Interviewer: The target is an ATP-cone domain-containing protein from Clostridiaceae.

Target sequence: MEMAKVIVIKDNQVIEAFNKMTLLGSIKEAFESTGRSYSKELLDMLTNETINKLNLIGTELYTEDIYHATTDALDENGYDEEALTYKEQHQKDR

Starting minibinder: DRLRIRRLARQINELDDLVRRARRRFLSGGLDEDEAERLLRRLIPELRRFRDLIDSFSGDDSDELRRIRRAQRRLIRTYYSFNSAVRRAARRAQ

The predicted pose of the binder on its target:
Amino acid sequence: MEMAKVIVIKDNQVIEAFNKMTLLGSIKEAFESTGRSYSKELLDMLTNETINKLNLIGTELYTEDIYHATTDALDENGYDEEALTYKEQHQKDR
Amino acid sequence: DRLRIRRLARQINELDDLVRRARRRFLSGGLDEDEAERLLRRLIPELRRFRDLIDSFSGDDSDELRRIRRAQRRLIRTYYSFNSAVRRAARRAQ
Repeated sequence: MEMAKVIVIKDNQVIEAFNKMTLLGSIKEAFESTGRSYSKELLDMLTNETINKLNLIGTELYTEDIYHATTDALDENGYDEEALTYKEQHQKDR
Repeated sequence: DRLRIRRLARQINELDDLVRRARRRFLSGGLDEDEAERLLRRLIPELRRFRDLIDSFSGDDSDELRRIRRAQRRLIRTYYSFNSAVRRAARRAQ
């Protein structure tokens, strides 16, 4: 499914189109923060698995949906440190 | 149609309960890996059906629809928690 029609909603009603490259960049940042080696193929796979999870939700996503799906993709693939780091970088504690 | 919305909410909650029970059975050894994988695969069409029904109410801003969206997110997280448990077990077996 193409993500081009998917929008992202924040608490303050800021609406933006979903951007696959922004998602890939955030996953890459988690690996760079932990120092684990990664390949382009790994980042592509994790990005695509995250998108597959988001496709089960629908076309209107909250930012929290993206954070949970990304964390779940990292966890499912055994990247527990990267999942924790990603949570610290993106998910709110408020 | 509010009757359709209420039936949907019940179906989502019932499936969430089923997936939580299946995950508990898996972690306790009462459900083997092949059975768990088959169940996870069979759940995908139902998750897609819920997504499509919820999307069909797009533009409705009722409290009932907001509740259903929250329930859907909970179910999806429960589903991926189960999937993660199965994948972790598969990695340990290697």

Designer: All structures and changes in binding discussed here are predictions, not measurements.

Interviewer: What does Q72L do in the binder's third helix?

Designer: It is expected to reduce affinity sharply. Q72 hydrogen-bonds to the backbone of target L56 and I57. Leucine has no polar group to do that and makes no lasting contact. The bond from binder loop residue S58 to target E60 also goes, although binder S84 gains one to target E76.

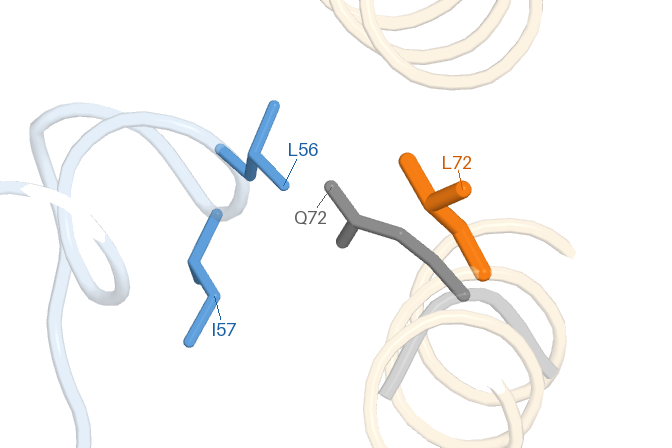
Q72L beside target L56 and I57, with the old side chain gray, the new one orange and target residues blue. In every panel, a dashed line is a polar contact in that particular model; a bond that most other predictions lack is treated as absent in the text.

Interviewer: What about I44K in the second helix, with N83K in the third?

Designer: Computed binding goes down. I44 only grazes target L56, and lysine loses that touch. K83 trades a hydrogen bond to target E76 for a salt bridge, but brings its positive charge near target K53. Binder S58 also loses its bond. Neither substitution can be singled out from this pair.

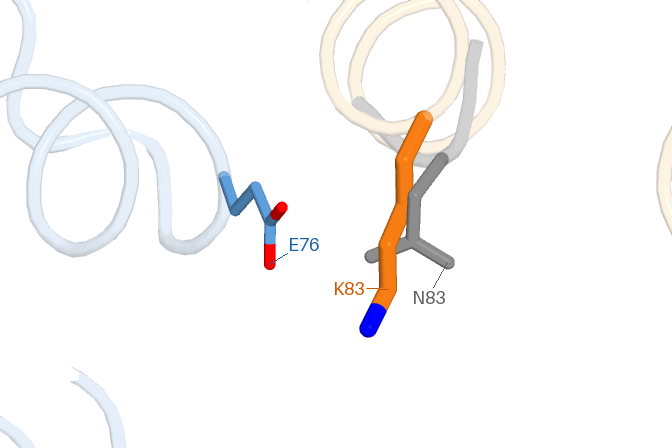
N83K beside target E76.

Interviewer: And Q72M?

Designer: The calculation disfavors it, though less than leucine. Methionine brushes target L56 but cannot replace glutamine's backbone hydrogen bonds, which suggests that similar length is not enough here.

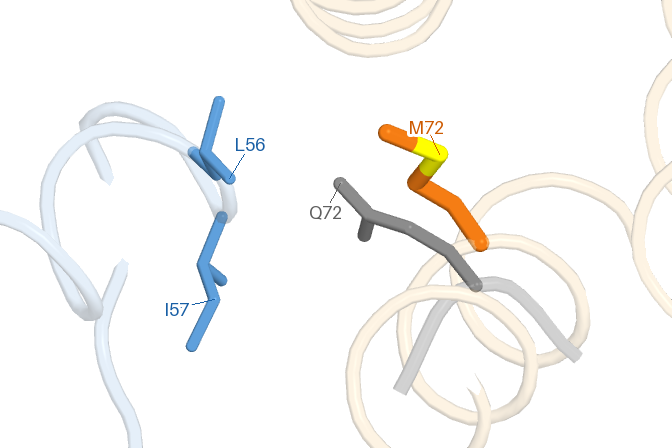
Q72M beside target L56 and I57.

Interviewer: How do R73H and Y80R fare together in the third helix?

Designer: Computed binding falls steeply, and the binder cannot be placed reliably. In the starting design, R73 lies against target I57 and Y62, bonds to the E60 backbone and pairs with D65, while Y80 rests on target K53 and L56. Histidine may be too short, or the new arginine may be repelled by K53.

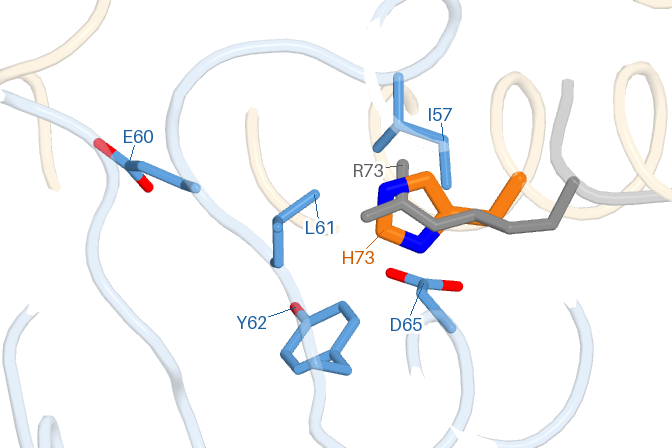
R73H with target I57, E60, L61, Y62 and D65.

Interviewer: Farther along that helix, what about R87F with R91E?

Designer: The pair is expected to reduce affinity. R87 forms salt bridges with target E49 and E76 and a hydrogen bond with N77, while R91 bonds to the E76 backbone. Neither replacement holds a contact. Removing positive charges and adding a negative one probably suits this acidic patch poorly.

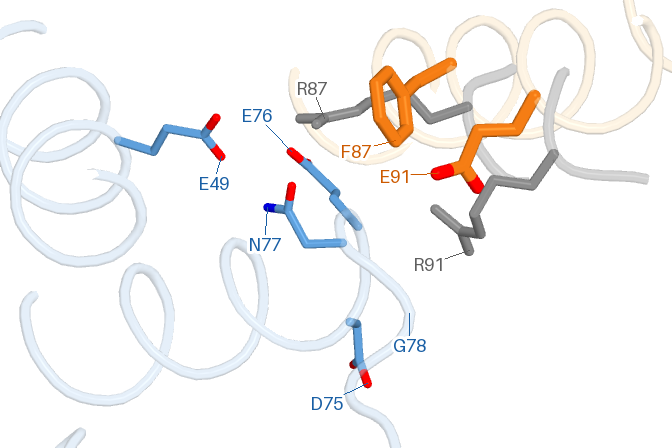
R87F and R91E with target E49, D75, E76, N77 and G78.

Interviewer: What happens with Q72V?

Designer: It is strongly disfavored by the calculation, with no trustworthy bound arrangement. Valine is short, branched and, like leucine and methionine, lacks the amide that bonds to the target backbone. The starting sequence is still the working design.

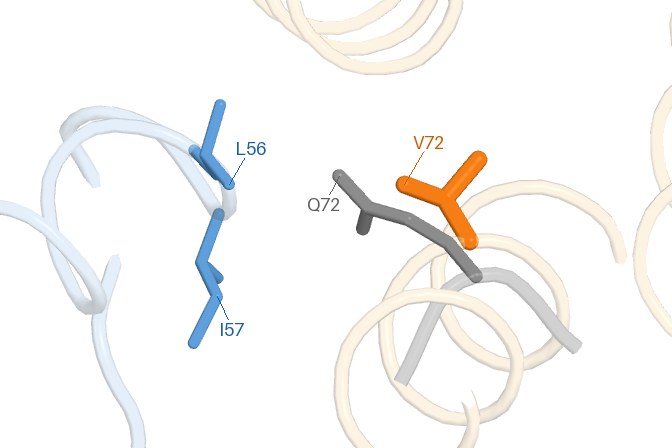
Q72V beside target L56 and I57.

Interviewer: And S84V, also in the third helix?

Designer: That is expected to enhance affinity. Serine touches target E76, whereas valine rests against both D75 and E76, and binder R91 gains a bond to the D75 backbone. Acidic residues have carbon atoms too, and valine probably covers them better. This becomes the working design.

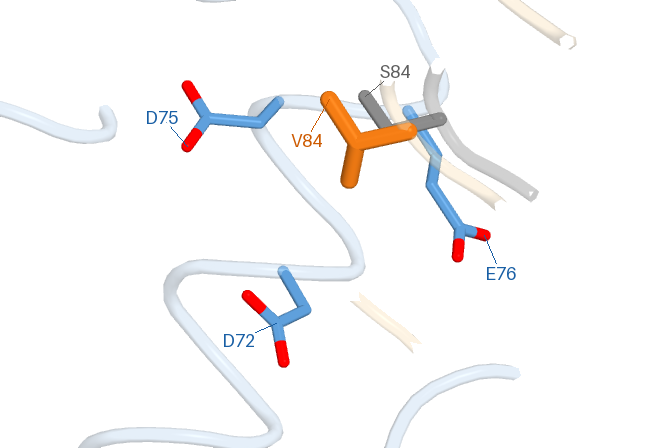
S84V with target D72, D75 and E76.

Interviewer: On that background, what do R69L and R87K do?

Designer: Computed binding goes up, and both are carried forward. By now, R69 in the third helix only skims target E60, and leucine makes no persistent contact. K87 still leans on target E76 but lacks arginine's salt bridge. The contacts do not explain the gain or show which substitution supplies it.

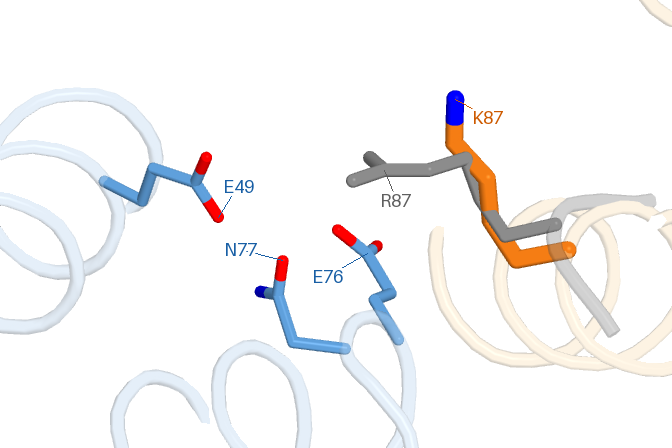
R87K with target E49, E76 and N77.

Interviewer: What about R51N in the second helix, with V84H?

Designer: The calculation heavily disfavors this variant and leaves its placement uncertain. R51 normally bonds to the backbone of target N55 and stretches along L56, I57 and G58. Asparagine may lack the reach, while histidine may fit poorly where V84 meets target D75 and E76.

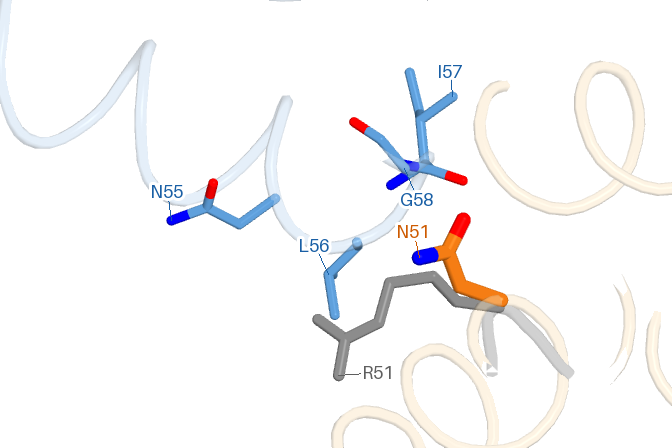
R51N, overlaid on the earlier design's pose, with target N55, L56, I57 and G58.

Interviewer: How about Y80H with R88H, both in the third helix?

Designer: They are expected to reduce affinity. The smaller ring at 80 keeps target K53 and D72 but loses L56. H88 bonds to the backbone of target D75, giving up arginine's salt bridges with D75 and D80. Lost nonpolar contact, lost charge pairing or both could be responsible.

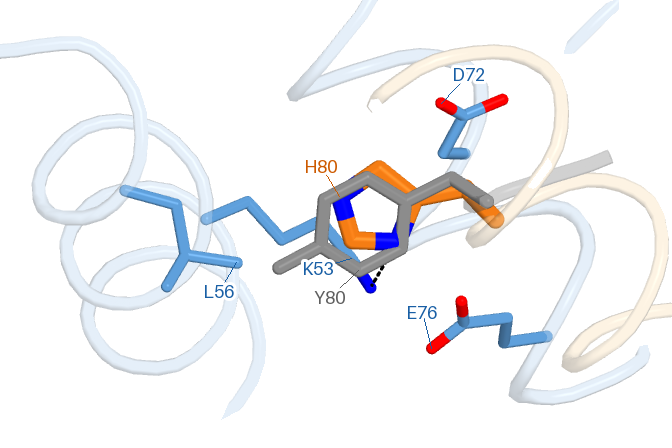
Y80H with target K53, L56, D72 and E76.

Interviewer: And R77Y with Y80W, on the same helix?

Designer: The calculation favors them. R77 lies against target H68, and tyrosine keeps that contact while also touching and hydrogen-bonding to D65. W80 retains target K53 and D72, leaves L56, and reaches I57, H68 and A69. Binder Y79 now meets target L56, though binder S58 loses its bond to target E60. The broader rings plausibly cover this helical surface better, and both join the working design.

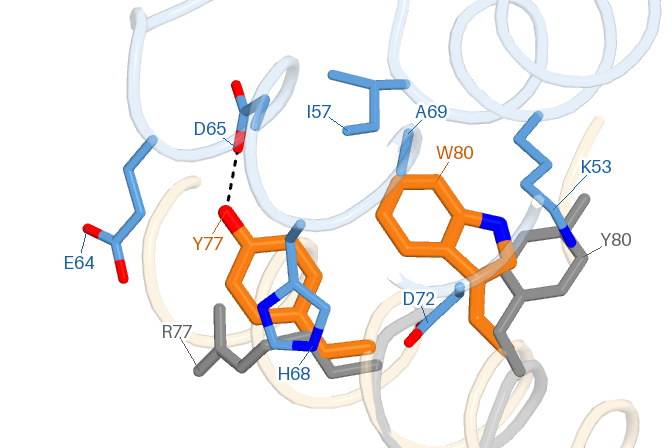
Y80W and R77Y with target K53, I57, E64, D65, H68, A69 and D72.

Interviewer: What comes of R51Y with R88V?

Designer: A large drop in computed binding, without a dependable model of the complex. The variant removes both the arginine lying along target N55 to G58 and the one paired with target D75, so either loss could contribute.

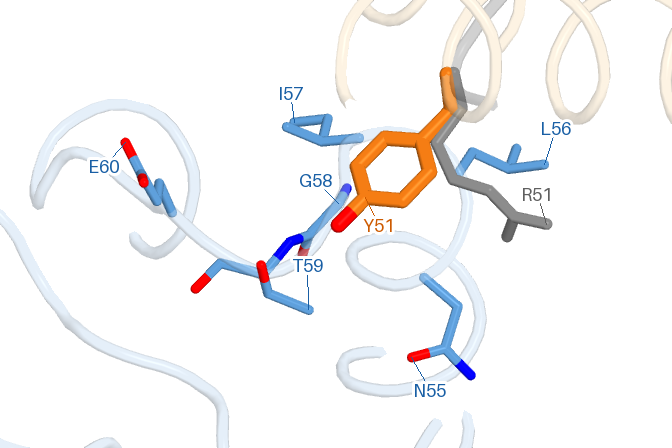
R51Y, overlaid on the earlier design's pose, with target N55 through E60.

Interviewer: What does N83K do alone?

Designer: Computed binding is essentially unchanged. Lysine stays against target E76, loses asparagine's hydrogen bond and sits near the like charge of target K53. The position seems tolerant on this background, but the working design keeps N83.

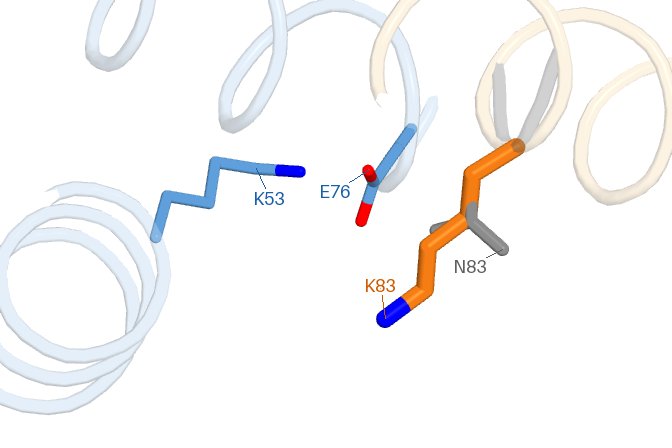
N83K with target K53 and E76.

Interviewer: And Y79K with N83G, in the third helix?

Designer: The calculation rates it about level with the working design, which stays as it is. K79 gives up target L56, and glycine hardly reaches target E76. Binder I44 settles against L56, perhaps compensating, while binder R73 loses target I57. Neither replaced side chain appears essential.

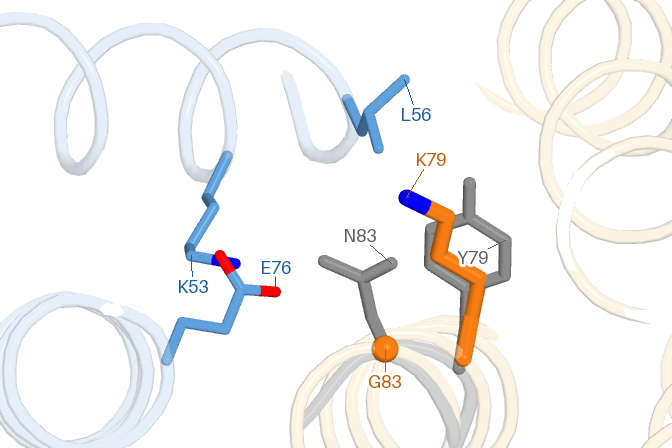
N83G and Y79K with target K53, L56 and E76.

Interviewer: What about R51I by itself?

Designer: It is expected to reduce affinity greatly. Isoleucine keeps target L56 but loses I57, G58 and the bond to the N55 backbone. Binder Q72 and R73 also lose their hold on target I57, so R51 may help seat the neighboring helix too.

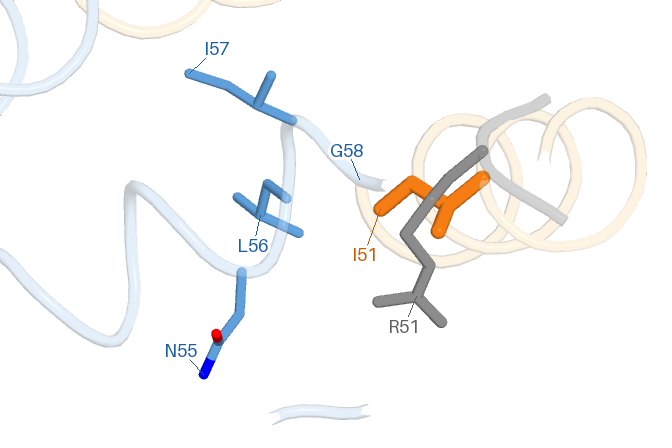
R51I with target N55, L56, I57 and G58.

Interviewer: And R51G with R88F?

Designer: Computed binding drops a long way, and the binder's position is unresolved. Glycine has no side chain to lay along target N55 to G58 and can loosen a helix. Phenylalanine cannot replace the salt bridge to target D75. Their separate effects are unknown.

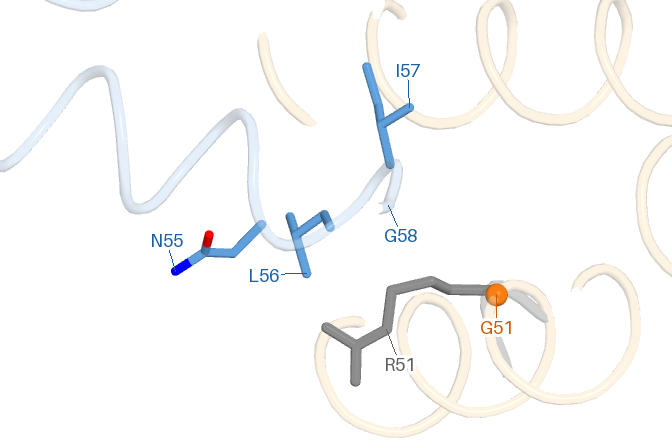
R51G, overlaid on the earlier design's pose, with target N55, L56, I57 and G58.

Interviewer: How does R51Y fare alone?

Designer: It is strongly disfavored, even with R88 intact. The ring touches target I57 and G58 but loses L56 and the N55 backbone bond. Binder Q72 regains a bond to the target L56 backbone, evidently without making up the difference. Arginine's long stem and hydrogen-bonding tip seem to be needed together.

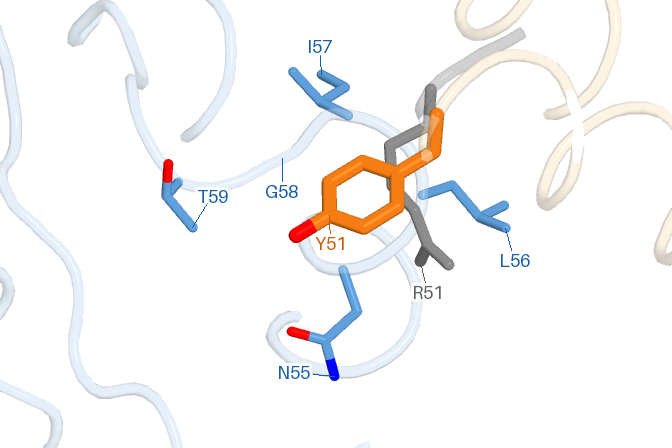
R51Y with target N55, L56, I57, G58 and T59.

Interviewer: What does Y77N do?

Designer: Computed binding goes down. Asparagine hydrogen-bonds to target H68, but gives up the bond to D65 and the ring's close fit against both residues. Binder R73 loses target I57 as well. This suggests that tyrosine's reach and surface matter, beyond simply offering a hydrogen bond.

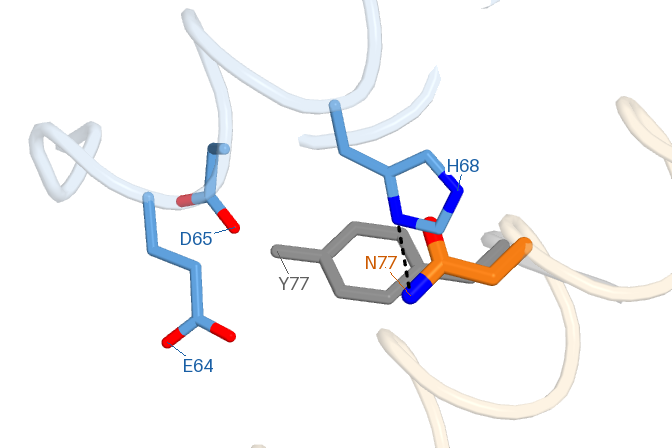
Y77N with target E64, D65 and H68.

Interviewer: And I44A?

Designer: It is expected to leave affinity about the same. Isoleucine makes only glancing contact with target L56, so alanine probably has little to lose at this edge of the interface. The working design keeps I44.

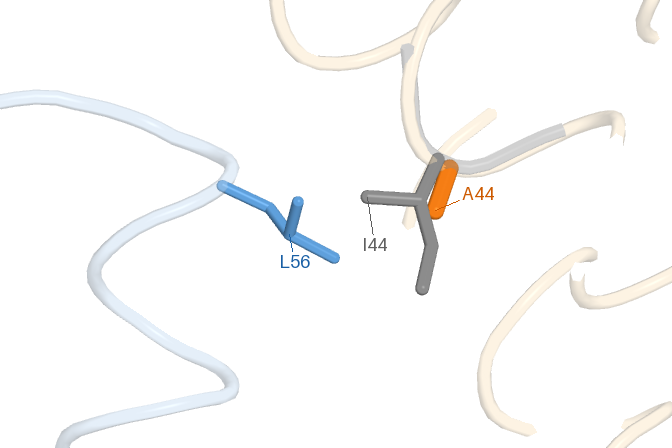
I44A beside target L56.

Interviewer: Which design comes out best overall?

Designer: The one carrying R69L, R77Y, Y80W, S84V and R87K. Its computed binding is far better than that of the start, and its interface is predicted with confidence.

Final sequence: DRLRIRRLARQINELDDLVRRARRRFLSGGLDEDEAERLLRRLIPELRRFRDLIDSFSGDDSDELRRILRAQRRLIYTYWSFNVAVKRAARRAQ

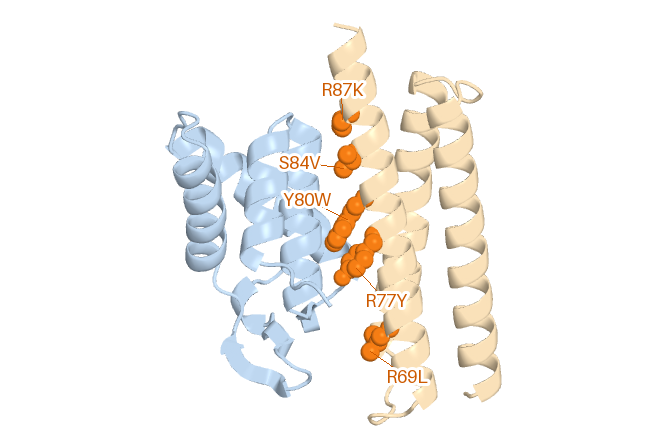
The final complex, with the target pale blue, the binder pale orange and side chains that differ from the start as orange spheres.

Interviewer: So what does this target want from a binder?

Designer: The predictions favor polar side chains that reach the target backbone from N55 to I57: arginine at binder position 51 and glutamine at 72. Every replacement tried at either is disfavored, so nonpolar contact seems a poor exchange for those bonds. Binder L47 and I76 cover the nonpolar side chains in that stretch, and R73 pairs with target D65, though none of these is varied alone.

Along the target helix running through D65 to E76, the predictions favor broad rings, with Y77 and W80 together, and a compact nonpolar valine at 84. Variants with smaller polar residues at 77 or 80 fare worse.

Toward the acidic patch at target D75 and E76, the favored design keeps K87, R88 and R91. Variants that remove these charges are disfavored, though always as paired substitutions. Binder positions 44, 79 and 83 appear more forgiving. Above all, the predictions favor adding surface contact in the middle of the interface while avoiding changes to R51 and Q72.